Replacements in a minibinder against an Mrr-like N-terminal domain

Target, the restriction system protein Mrr-like N-terminal domain-containing protein of Victivallis vadensis: MSVPDYQQFMLPVLQFAEDGKLHTMSELRTYCYRKMKLSEADLAERLSSGGRTADSRIYWAKAYLIQARALESPRRGTLQITDRGRELLALKKDRLTNKDLERYQEFRDFHSPSRKSSGNKSLPDDLPETAADTANTPEEQMDSILESVNKLLAADLVKKVIEAGDKFLLLSQIL

Starting minibinder: MSILPGMKEVIIEQMDNPEEGEKMMKKYLPYMSRKELEELLEYAKKKLSKEKNPDYRKDLETKIKLIEEQLAQ

The two are predicted to dock like this:
């Protein structure tokens, strides 16, 4: 059993806020732990930053719903449903995803232009999104990229030191 | 080259916990190109010019300072 991806939290987050009241992130997290039946092992899973994976994914579900204007945050660490959030609930789906949020212009402006502008010059126009592209939060994606860059830099530095025999360069460039 | 997906969300739009936001900036800013840093700075200044909440204004000012410090390196 694993922590649900952040899109799997989108519907529970909206359902929690359905009463129209102003709620806190602490209340939202407690609701999601119970609603999604997260085990002790699920709650023990941590990101490299030290925060709980579940908490980060709940946060990003909320953050993306805010970018779609399905929620608003009138004060720090709070959430409240909007008319758009109620429209999404009225769809009566078992699951909401980024595709459901793409019905709203504000979300498309936030999410889609960055992906297209990242240099997708040789791919077909309608290439479907991969599971990895939609499962990871922005934080998880950034962490994966940084790890790959750091591995490439470390490997390149070791190779150059071995080939050149320049111990001074290694000492100055280790990250 | 454009800002990677998520940079705006992770770096500028995270407002729930200012200490977490600052930690994220220190983690990611050293890996951004000068062009990316300049684009992020312009985005943050635009957000600040429209932000009325004093706490969020203070958060944005701190983030702008960190971006400017990175650019000065």
């Amino acid at each position: 059993m694993s922590v649900p991806d952040y899109q799997q939290f989108m519907l529970p987050v909206l359902q929690f806020a359905e009463d129209g009241k102003l709620h806190t992130m602490s209340e939202l997290r407690t609701y999601c732990y119970r609603k999604m039946k997260l085990s002790e092992a699920d709650l023990a899973e941590r990101l490299s930053s030290g925060g709980r994976t579940a908490d980060s994914r709940i946060y990003w579900a909320k953050a993306y719903l805010i970018q779609a204007r399905a929620l608003e945050s009138p004060r720090r660490g709070t959430l409240q449903i909007t008319d758009r959030g109620r429209e999404l609930l009225a769809l009566k789906k078992d699951r909401l995803t980024n595709k459901d949020l793409e019905r709203y212009q504000e979300f498309r402006d936030f999410h889609s232009p960055s992906r297209k502008s990242s240099g997708n010059k040789s791919l077909p126009d309608d290439l479907p999104e991969t599971a990895a592209d939609t499962a990871n939060t922005p934080e998880e994606q950034m962490d994966s990229i940084l790890e790959s860059v750091n591995k490439l830099l470390a490997a390149d530095l070791v190779k150059k030191v071995i080939e050149a025999g320049d111990k001074f360069l290694l000492l100055s460039q280790i990250l | 080259m454009s800002i990677l997906p998520g940079m705006k969300e992770v770096i500028i739009e995270q407002m729930d916990n200012p200490e977490e936001g600052e930690k994220m900036m220190k983690k990611y800013l050293p890996y951004m190109s000068r062009k990316e840093l300049e684009e992020l700075l312009e985005y943050a200044k635009k957000k600040l010019s429209k932000e009325k909440n004093p706490d969020y204004r203070k958060d944005l000012e701190t983030k702008i300072k960190l971006i400017e410090e990175q650019l000065a390196q």

The target site includes helical residues Tyr59, Trp60 and Phe110, a helical stretch from Pro138 to Leu146, and a loop bearing Arg76. All structures and binding effects described here are predicted by computation, not measured. Replacements are always in the binder, and each variant is compared with the parent sequence, the best design so far.

What follows from p.Val10Ile + p.Lys23Asn + p.Tyr56Leu + p.Asp59Tyr? Val10 (helix 1) rests against target Trp60 and Pro138, and Lys23 (helix 2) grazes target Ser49. In helix 4, Tyr56 hydrogen-bonds to the backbone of target Arg76, while Asp59 pairs with its charge.

Prediction: The variant scores below the parent sequence and has no reliable binding pose. Removing both polar partners of Arg76 may contribute.

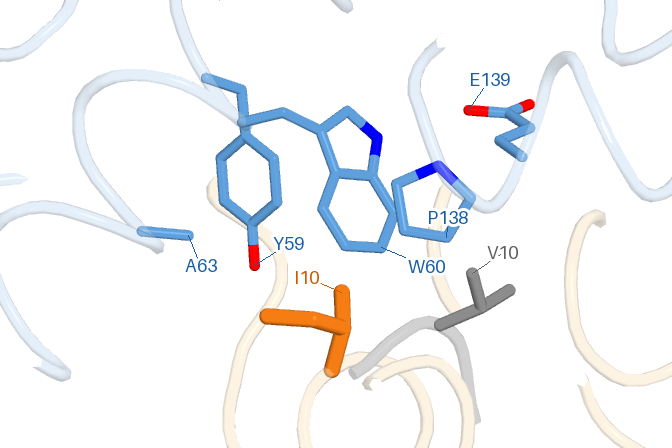
The p.Val10Ile replacement near target Trp60 and Pro138, with the old side chain gray, the new one orange and target residues blue. Here and below, any dashes link polar atoms that lie close in one sampled model; the description keeps to bonds found in a majority of the models.

How does p.Leu4Phe + p.Val10Leu + p.Met24Tyr fare? In helix 1, Leu4 touches target Met142 and Ile145, and Val10 touches target Trp60 and Pro138. Met24 (helix 2) brushes target Glu139.

Prediction: This is expected to be a weaker binder, with its placement uncertain. All three side chains grow, so crowding is possible.

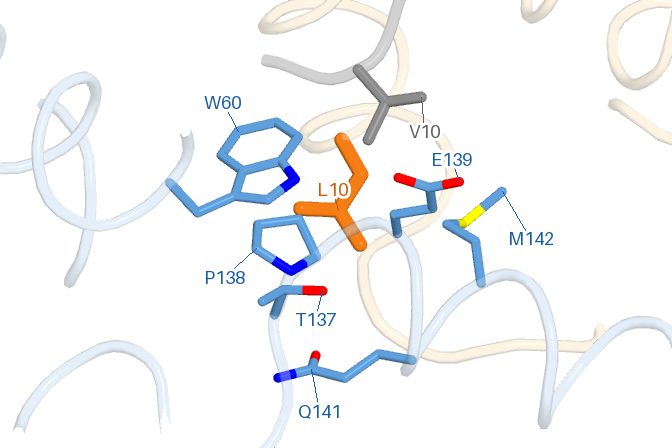
The p.Val10Leu replacement, overlaid on the parent pose, near target Trp60 and Pro138.

What does p.Pro5Ser + p.Glu20Tyr + p.Asp59Ala do? Pro5 (helix 1) just reaches target Ser114, Glu20 (helix 2) has no stable partner, and Asp59 forms a salt bridge with target Arg76.

Prediction: The modelled interface deteriorates, and no dependable pose emerges. Alanine cannot form the salt bridge, a plausible but unisolated cause.

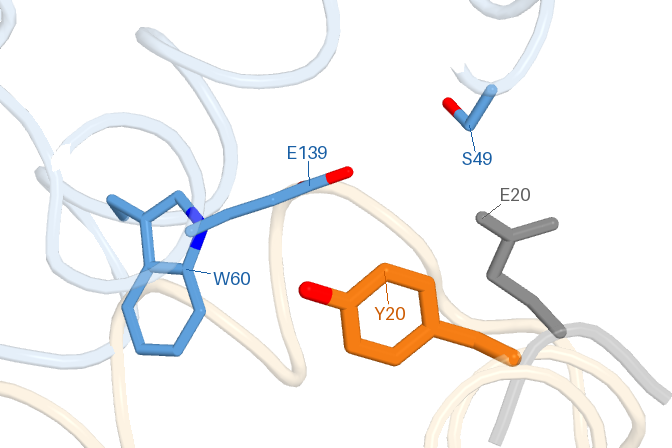
The p.Glu20Tyr replacement, overlaid on the parent pose, with target Ser49, Trp60 and Glu139.

Consider p.Ile3Thr + p.Met7Thr + p.Val10Met + p.Asp55Trp: what happens? Ile3, in the opening loop, lacks a steady contact. Met7 (helix 1) meets target Met142, Val10 meets target Trp60 and Pro138, and Asp55 (helix 4) skims target Arg76.

Prediction: The combination is predicted to impair binding and leaves the pose unresolved. Short, polar threonine may cover Met142 less well than methionine does.

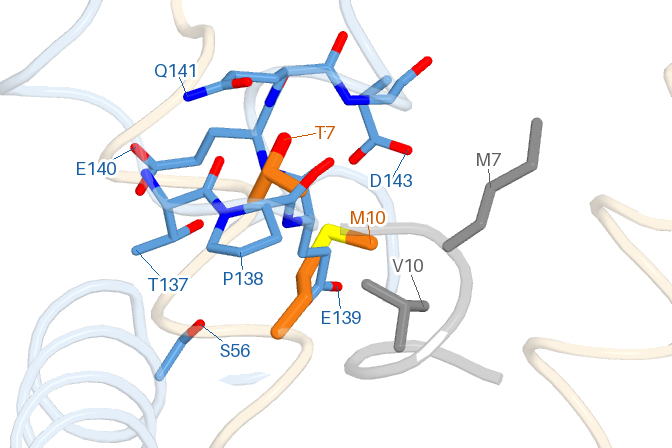
The p.Val10Met and p.Met7Thr replacements, overlaid on the parent pose, near target Pro138 and Met142.

What is the effect of p.Asp16Ser? Asp16, in the loop after helix 1, forms a salt bridge with target Lys62 and hydrogen-bonds to the backbone of target Gly77.

Prediction: The variant scores below its parent, without a trustworthy pose. Serine is shorter and uncharged, suggesting that the carboxylate helps anchor this loop.

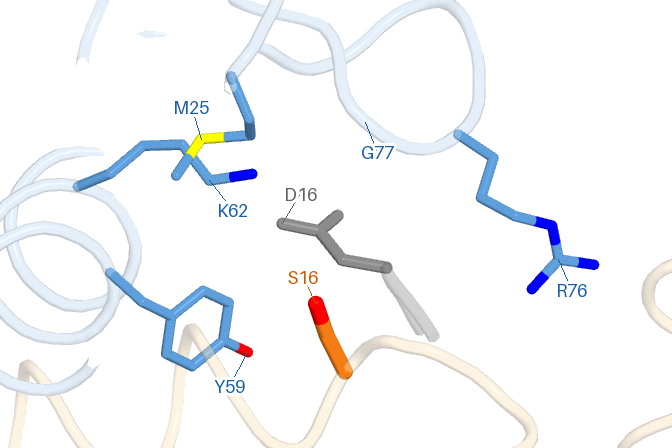
The p.Asp16Ser replacement, overlaid on the parent pose, near target Lys62 and Gly77.

How does p.Gly6Glu + p.Glu9Met + p.Gln14Phe + p.Lys47Gln compare? In helix 1, Gly6 has no steady partner and Glu9 lies against target Phe110. Loop residue Gln14 hydrogen-bonds to target Tyr59, while Lys47 (helix 3) makes no lasting contact.

Prediction: The modelled interface improves greatly, and this becomes the parent sequence. In a shifted pose, Glu6 lies along target Pro138, Gln141 and Met142, and Met9 nestles among target Tyr64, Phe110 and Pro138. Phe14 makes a backbone hydrogen bond with Tyr59; Gln47 stays unengaged. Binder Ile12 gains target Phe110, and binder Glu13 takes over target Trp60 from Val10. Methionine probably suits the aromatic patch better than a charge does, though the four replacements share the credit.

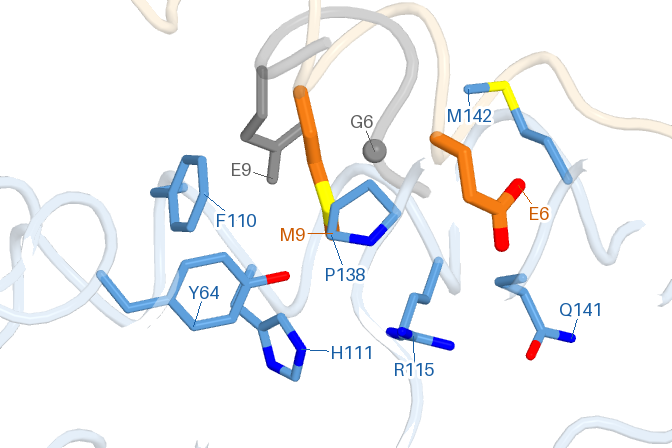
The p.Glu9Met and p.Gly6Glu replacements with target Tyr64, Phe110, Pro138 and Met142.

What comes of p.Ile12Leu? Ile12, in helix 1, leans on target Phe110.

Prediction: The variant is expected to be a stronger binder and is carried forward. Leu12 touches the same ring, so the contact does not explain the gain. Leucine's greater preference for helices might.

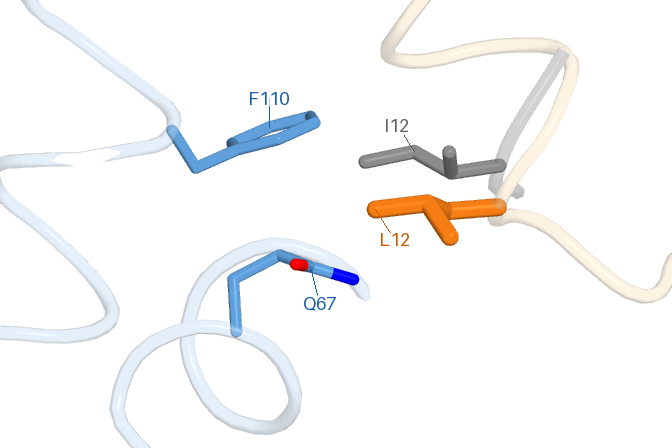
The p.Ile12Leu replacement beside target Gln67 and Phe110.

Where does p.Asp16His + p.Met24Arg + p.Tyr28Asp rank? Asp16 now rests against target Gly77, and Met24 against target Glu139. Tyr28 (helix 2) covers target Met142 and Leu146 and hydrogen-bonds to target Asp143.

Prediction: It scores far below the parent sequence. The pose moves, His16 and Arg24 make only glancing contacts, and Asp28 makes no steady ones. Binder Ile3 and Met7 lose target Met142, although Lys8 reaches target Phe110. Aspartate probably fits poorly at position 28, offering little hydrophobic surface and a like charge near Asp143.

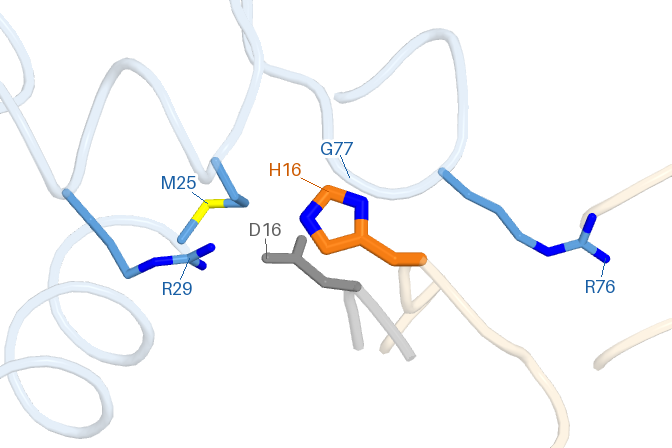
The p.Asp16His replacement near target Arg76 and Gly77.

What about p.Lys8Arg + p.Met9Arg + p.Phe14Leu + p.Asp16Asn? Lys8 (helix 1) has no regular partner, while Met9 sits among target Trp60, Tyr64, Phe110, His111 and Pro138. Phe14 bonds through backbone to target Tyr59, and Asp16 touches target Gly77.

Prediction: The set is predicted to impair binding severely, and no credible pose remains. Putting arginine's charge into the largely nonpolar pocket around Met9 is one likely cost.

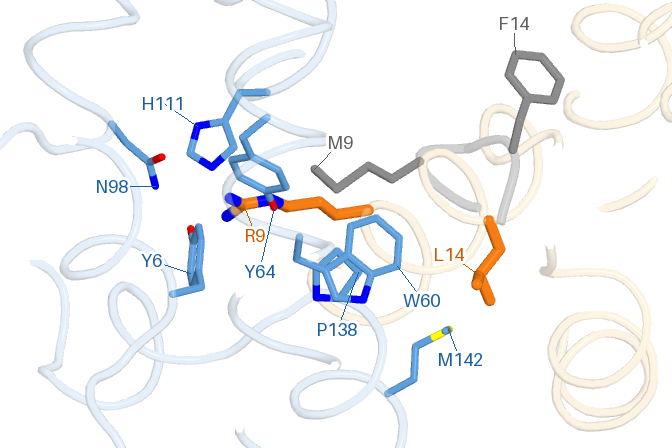
The p.Met9Arg and p.Phe14Leu replacements, overlaid on the parent pose, with target Trp60, Tyr64, His111 and Pro138.

What results from p.Phe14Tyr + p.Tyr28Lys + p.Tyr56Phe? Phe14 has its backbone bond with target Tyr59, and Tyr28 engages target Met142, Asp143 and Leu146. Tyr56 hydrogen-bonds to target Ser73 and the Arg76 backbone.

Prediction: The modelled interface deteriorates sharply as the binder repositions. Tyr14 adds a hydrogen bond to target Glu139, but Lys28 disengages. Phe56 lies against target Arg75 and Arg76 without the hydrogen bonds, and binder Ile3 and Glu6 leave target Met142. Lost aromatic packing at position 28 may again matter, as may the missing hydroxyl at 56.

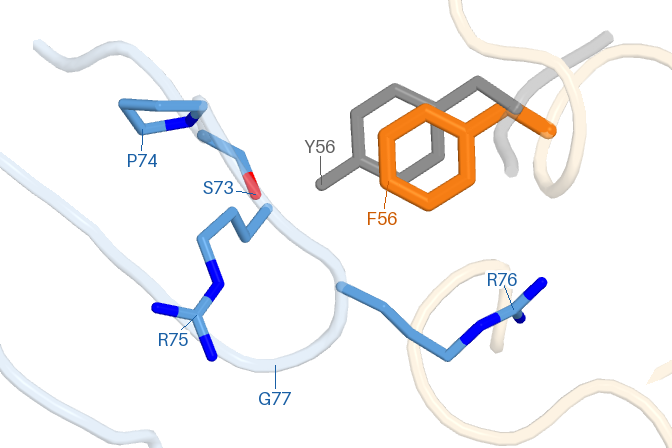
The p.Tyr56Phe replacement beside target Ser73, Arg75 and Arg76.

How does p.Met1Leu + p.Ile3Lys + p.Glu13Tyr perform? All three lie in loops. Met1 touches target Ile145, and Ile3 touches target Met142 and Ile145. Glu13 hydrogen-bonds to target Tyr59 and Gln67 and contacts target Trp60 and Ala63.

Prediction: A much weaker binder is expected, with no well-defined pose. Lysine may be unwelcome on the hydrophobic patch, and tyrosine may be too bulky at position 13.

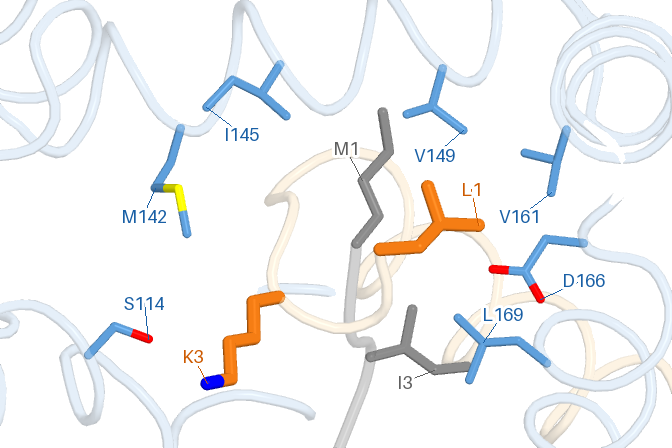
The p.Met1Leu and p.Ile3Lys replacements with target Met142, Ile145 and Val149.

What happens with p.Glu6Asp + p.Lys8Glu + p.Lys27Tyr + p.Asp59Asn? Glu6 lines target Pro138, Gln141 and Met142, and Lys8 is unpaired. Lys27 (helix 2) hydrogen-bonds to target Ser48 and pairs with target Asp143, while Asp59 pairs with target Arg76.

Prediction: The variant scores below its parent, in an altered pose. Asp6 keeps the same neighbors, and Glu8 gains a salt bridge with target Arg115. However, Tyr27 merely rests against target Ser48 and Ser49, and Asn59 lets go. The new salt bridge apparently does not offset the losses.

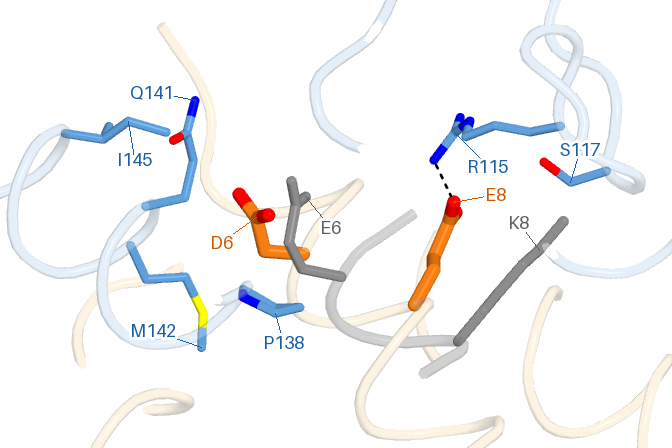
The p.Glu6Asp and p.Lys8Glu replacements with target Arg115, Pro138, Gln141 and Met142.

What does p.Glu38Ile do? Glu38, in helix 3, has no stable contact with the target.

Prediction: It is predicted to impair binding greatly. Ile38 makes no steady contact either, though a backbone hydrogen bond between binder Asp55 and target Arg76 disappears. The contacts hardly explain so large an effect; isoleucine may disturb the binder's own fold.

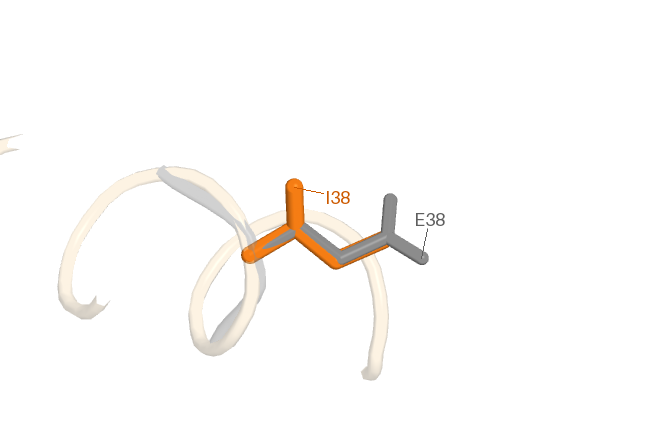
The p.Glu38Ile replacement, with the parent overlaid on the new pose and no target residue close enough to draw.

How does p.Glu13Ile + p.Met15Phe + p.Tyr43Phe turn out? Glu13 hydrogen-bonds to target Tyr59 and Gln67 beside target Trp60. Loop residue Met15 grazes target Arg76, and Tyr43 (helix 3) has no steady partner.

Prediction: The modelled interface improves, giving a new parent sequence. Ile13 fits against target Tyr59, Trp60 and Phe110, Phe15 makes a backbone hydrogen bond with Arg76, and Phe43 stays unengaged. Binder Leu12, Phe14 and Asp16 gain contacts with target Gln67, Arg76 and Tyr59, respectively, while binder Met9 loses Trp60 and Asp55 loses its Arg76 bond. A compact hydrophobic residue plausibly suits the aromatic cluster, though no replacement is tested alone.

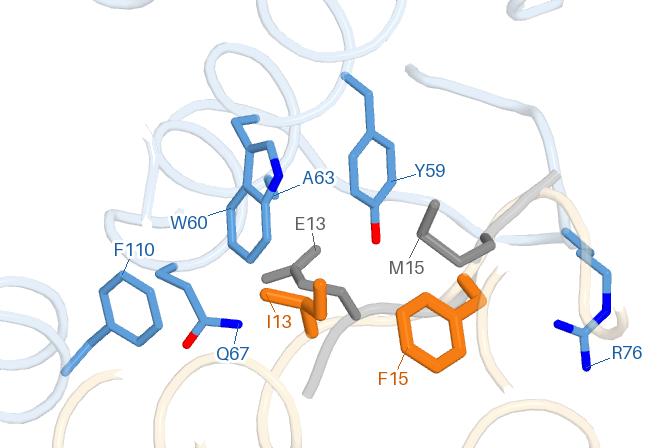
The p.Glu13Ile and p.Met15Phe replacements with target Tyr59, Trp60, Arg76 and Phe110.

What is the effect of p.Glu6Gly, which restores the starting residue? Glu6 lies along target Pro138, Gln141 and Met142.

Prediction: The variant is expected to be a weaker binder. Gly6 only brushes Pro138 and Met142. Binder Met1 and Tyr28 lose target Ser148 and Glu139, respectively, although Phe15 gains target Tyr59. Glutamate probably supplies both contact surface and helix stability that glycine lacks.

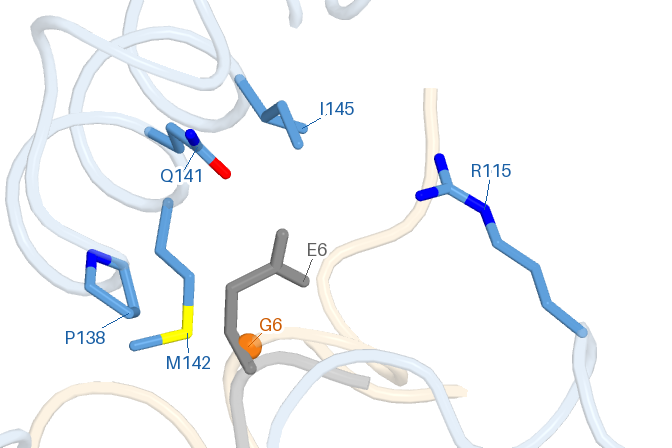
The p.Glu6Gly replacement near target Pro138, Gln141 and Met142.

The best design carries p.Gly6Glu + p.Glu9Met + p.Ile12Leu + p.Glu13Ile + p.Gln14Phe + p.Met15Phe + p.Tyr43Phe + p.Lys47Gln. It scores far above the start, with a confidently predicted interface.

Final sequence: MSILPEMKMVILIFFDNPEEGEKMMKKYLPYMSRKELEELLEFAKKQLSKEKNPDYRKDLETKIKLIEEQLAQ

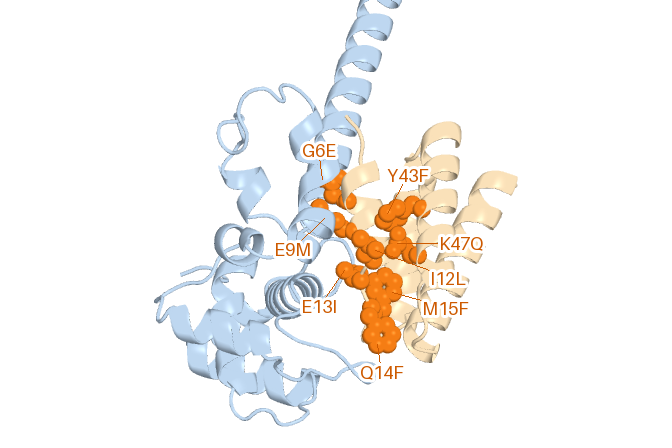
The final complex, with the target pale blue, the binder pale orange and side chains that differ from the start as orange spheres.

What does this target want from a binder? The predictions favor nonpolar side chains at binder positions 9, 12 and 13, facing the target's Tyr59, Trp60, Phe110 and Pro138. They also favor covering target Met142, Ile145 and Leu146 with binder Met1, Ile3, Met7, Tyr28 and Tyr31, with Glu6 alongside. Binder Phe14 and Phe15 hold target Tyr59 and Arg76 through backbone hydrogen bonds. Three salt bridges complete the modelled interface: binder Asp16 with target Lys62, binder Lys27 with target Asp143, and binder Asp59 with target Arg76.

Single replacements support leucine over isoleucine at 12, and argue against glycine at 6, serine at 16 and isoleucine at 38. More tentatively, because the evidence comes from combinations, the predictions favor keeping charges out of positions 3, 9 and 28, avoiding larger residues at 10, and preserving Tyr56 and the salt bridges.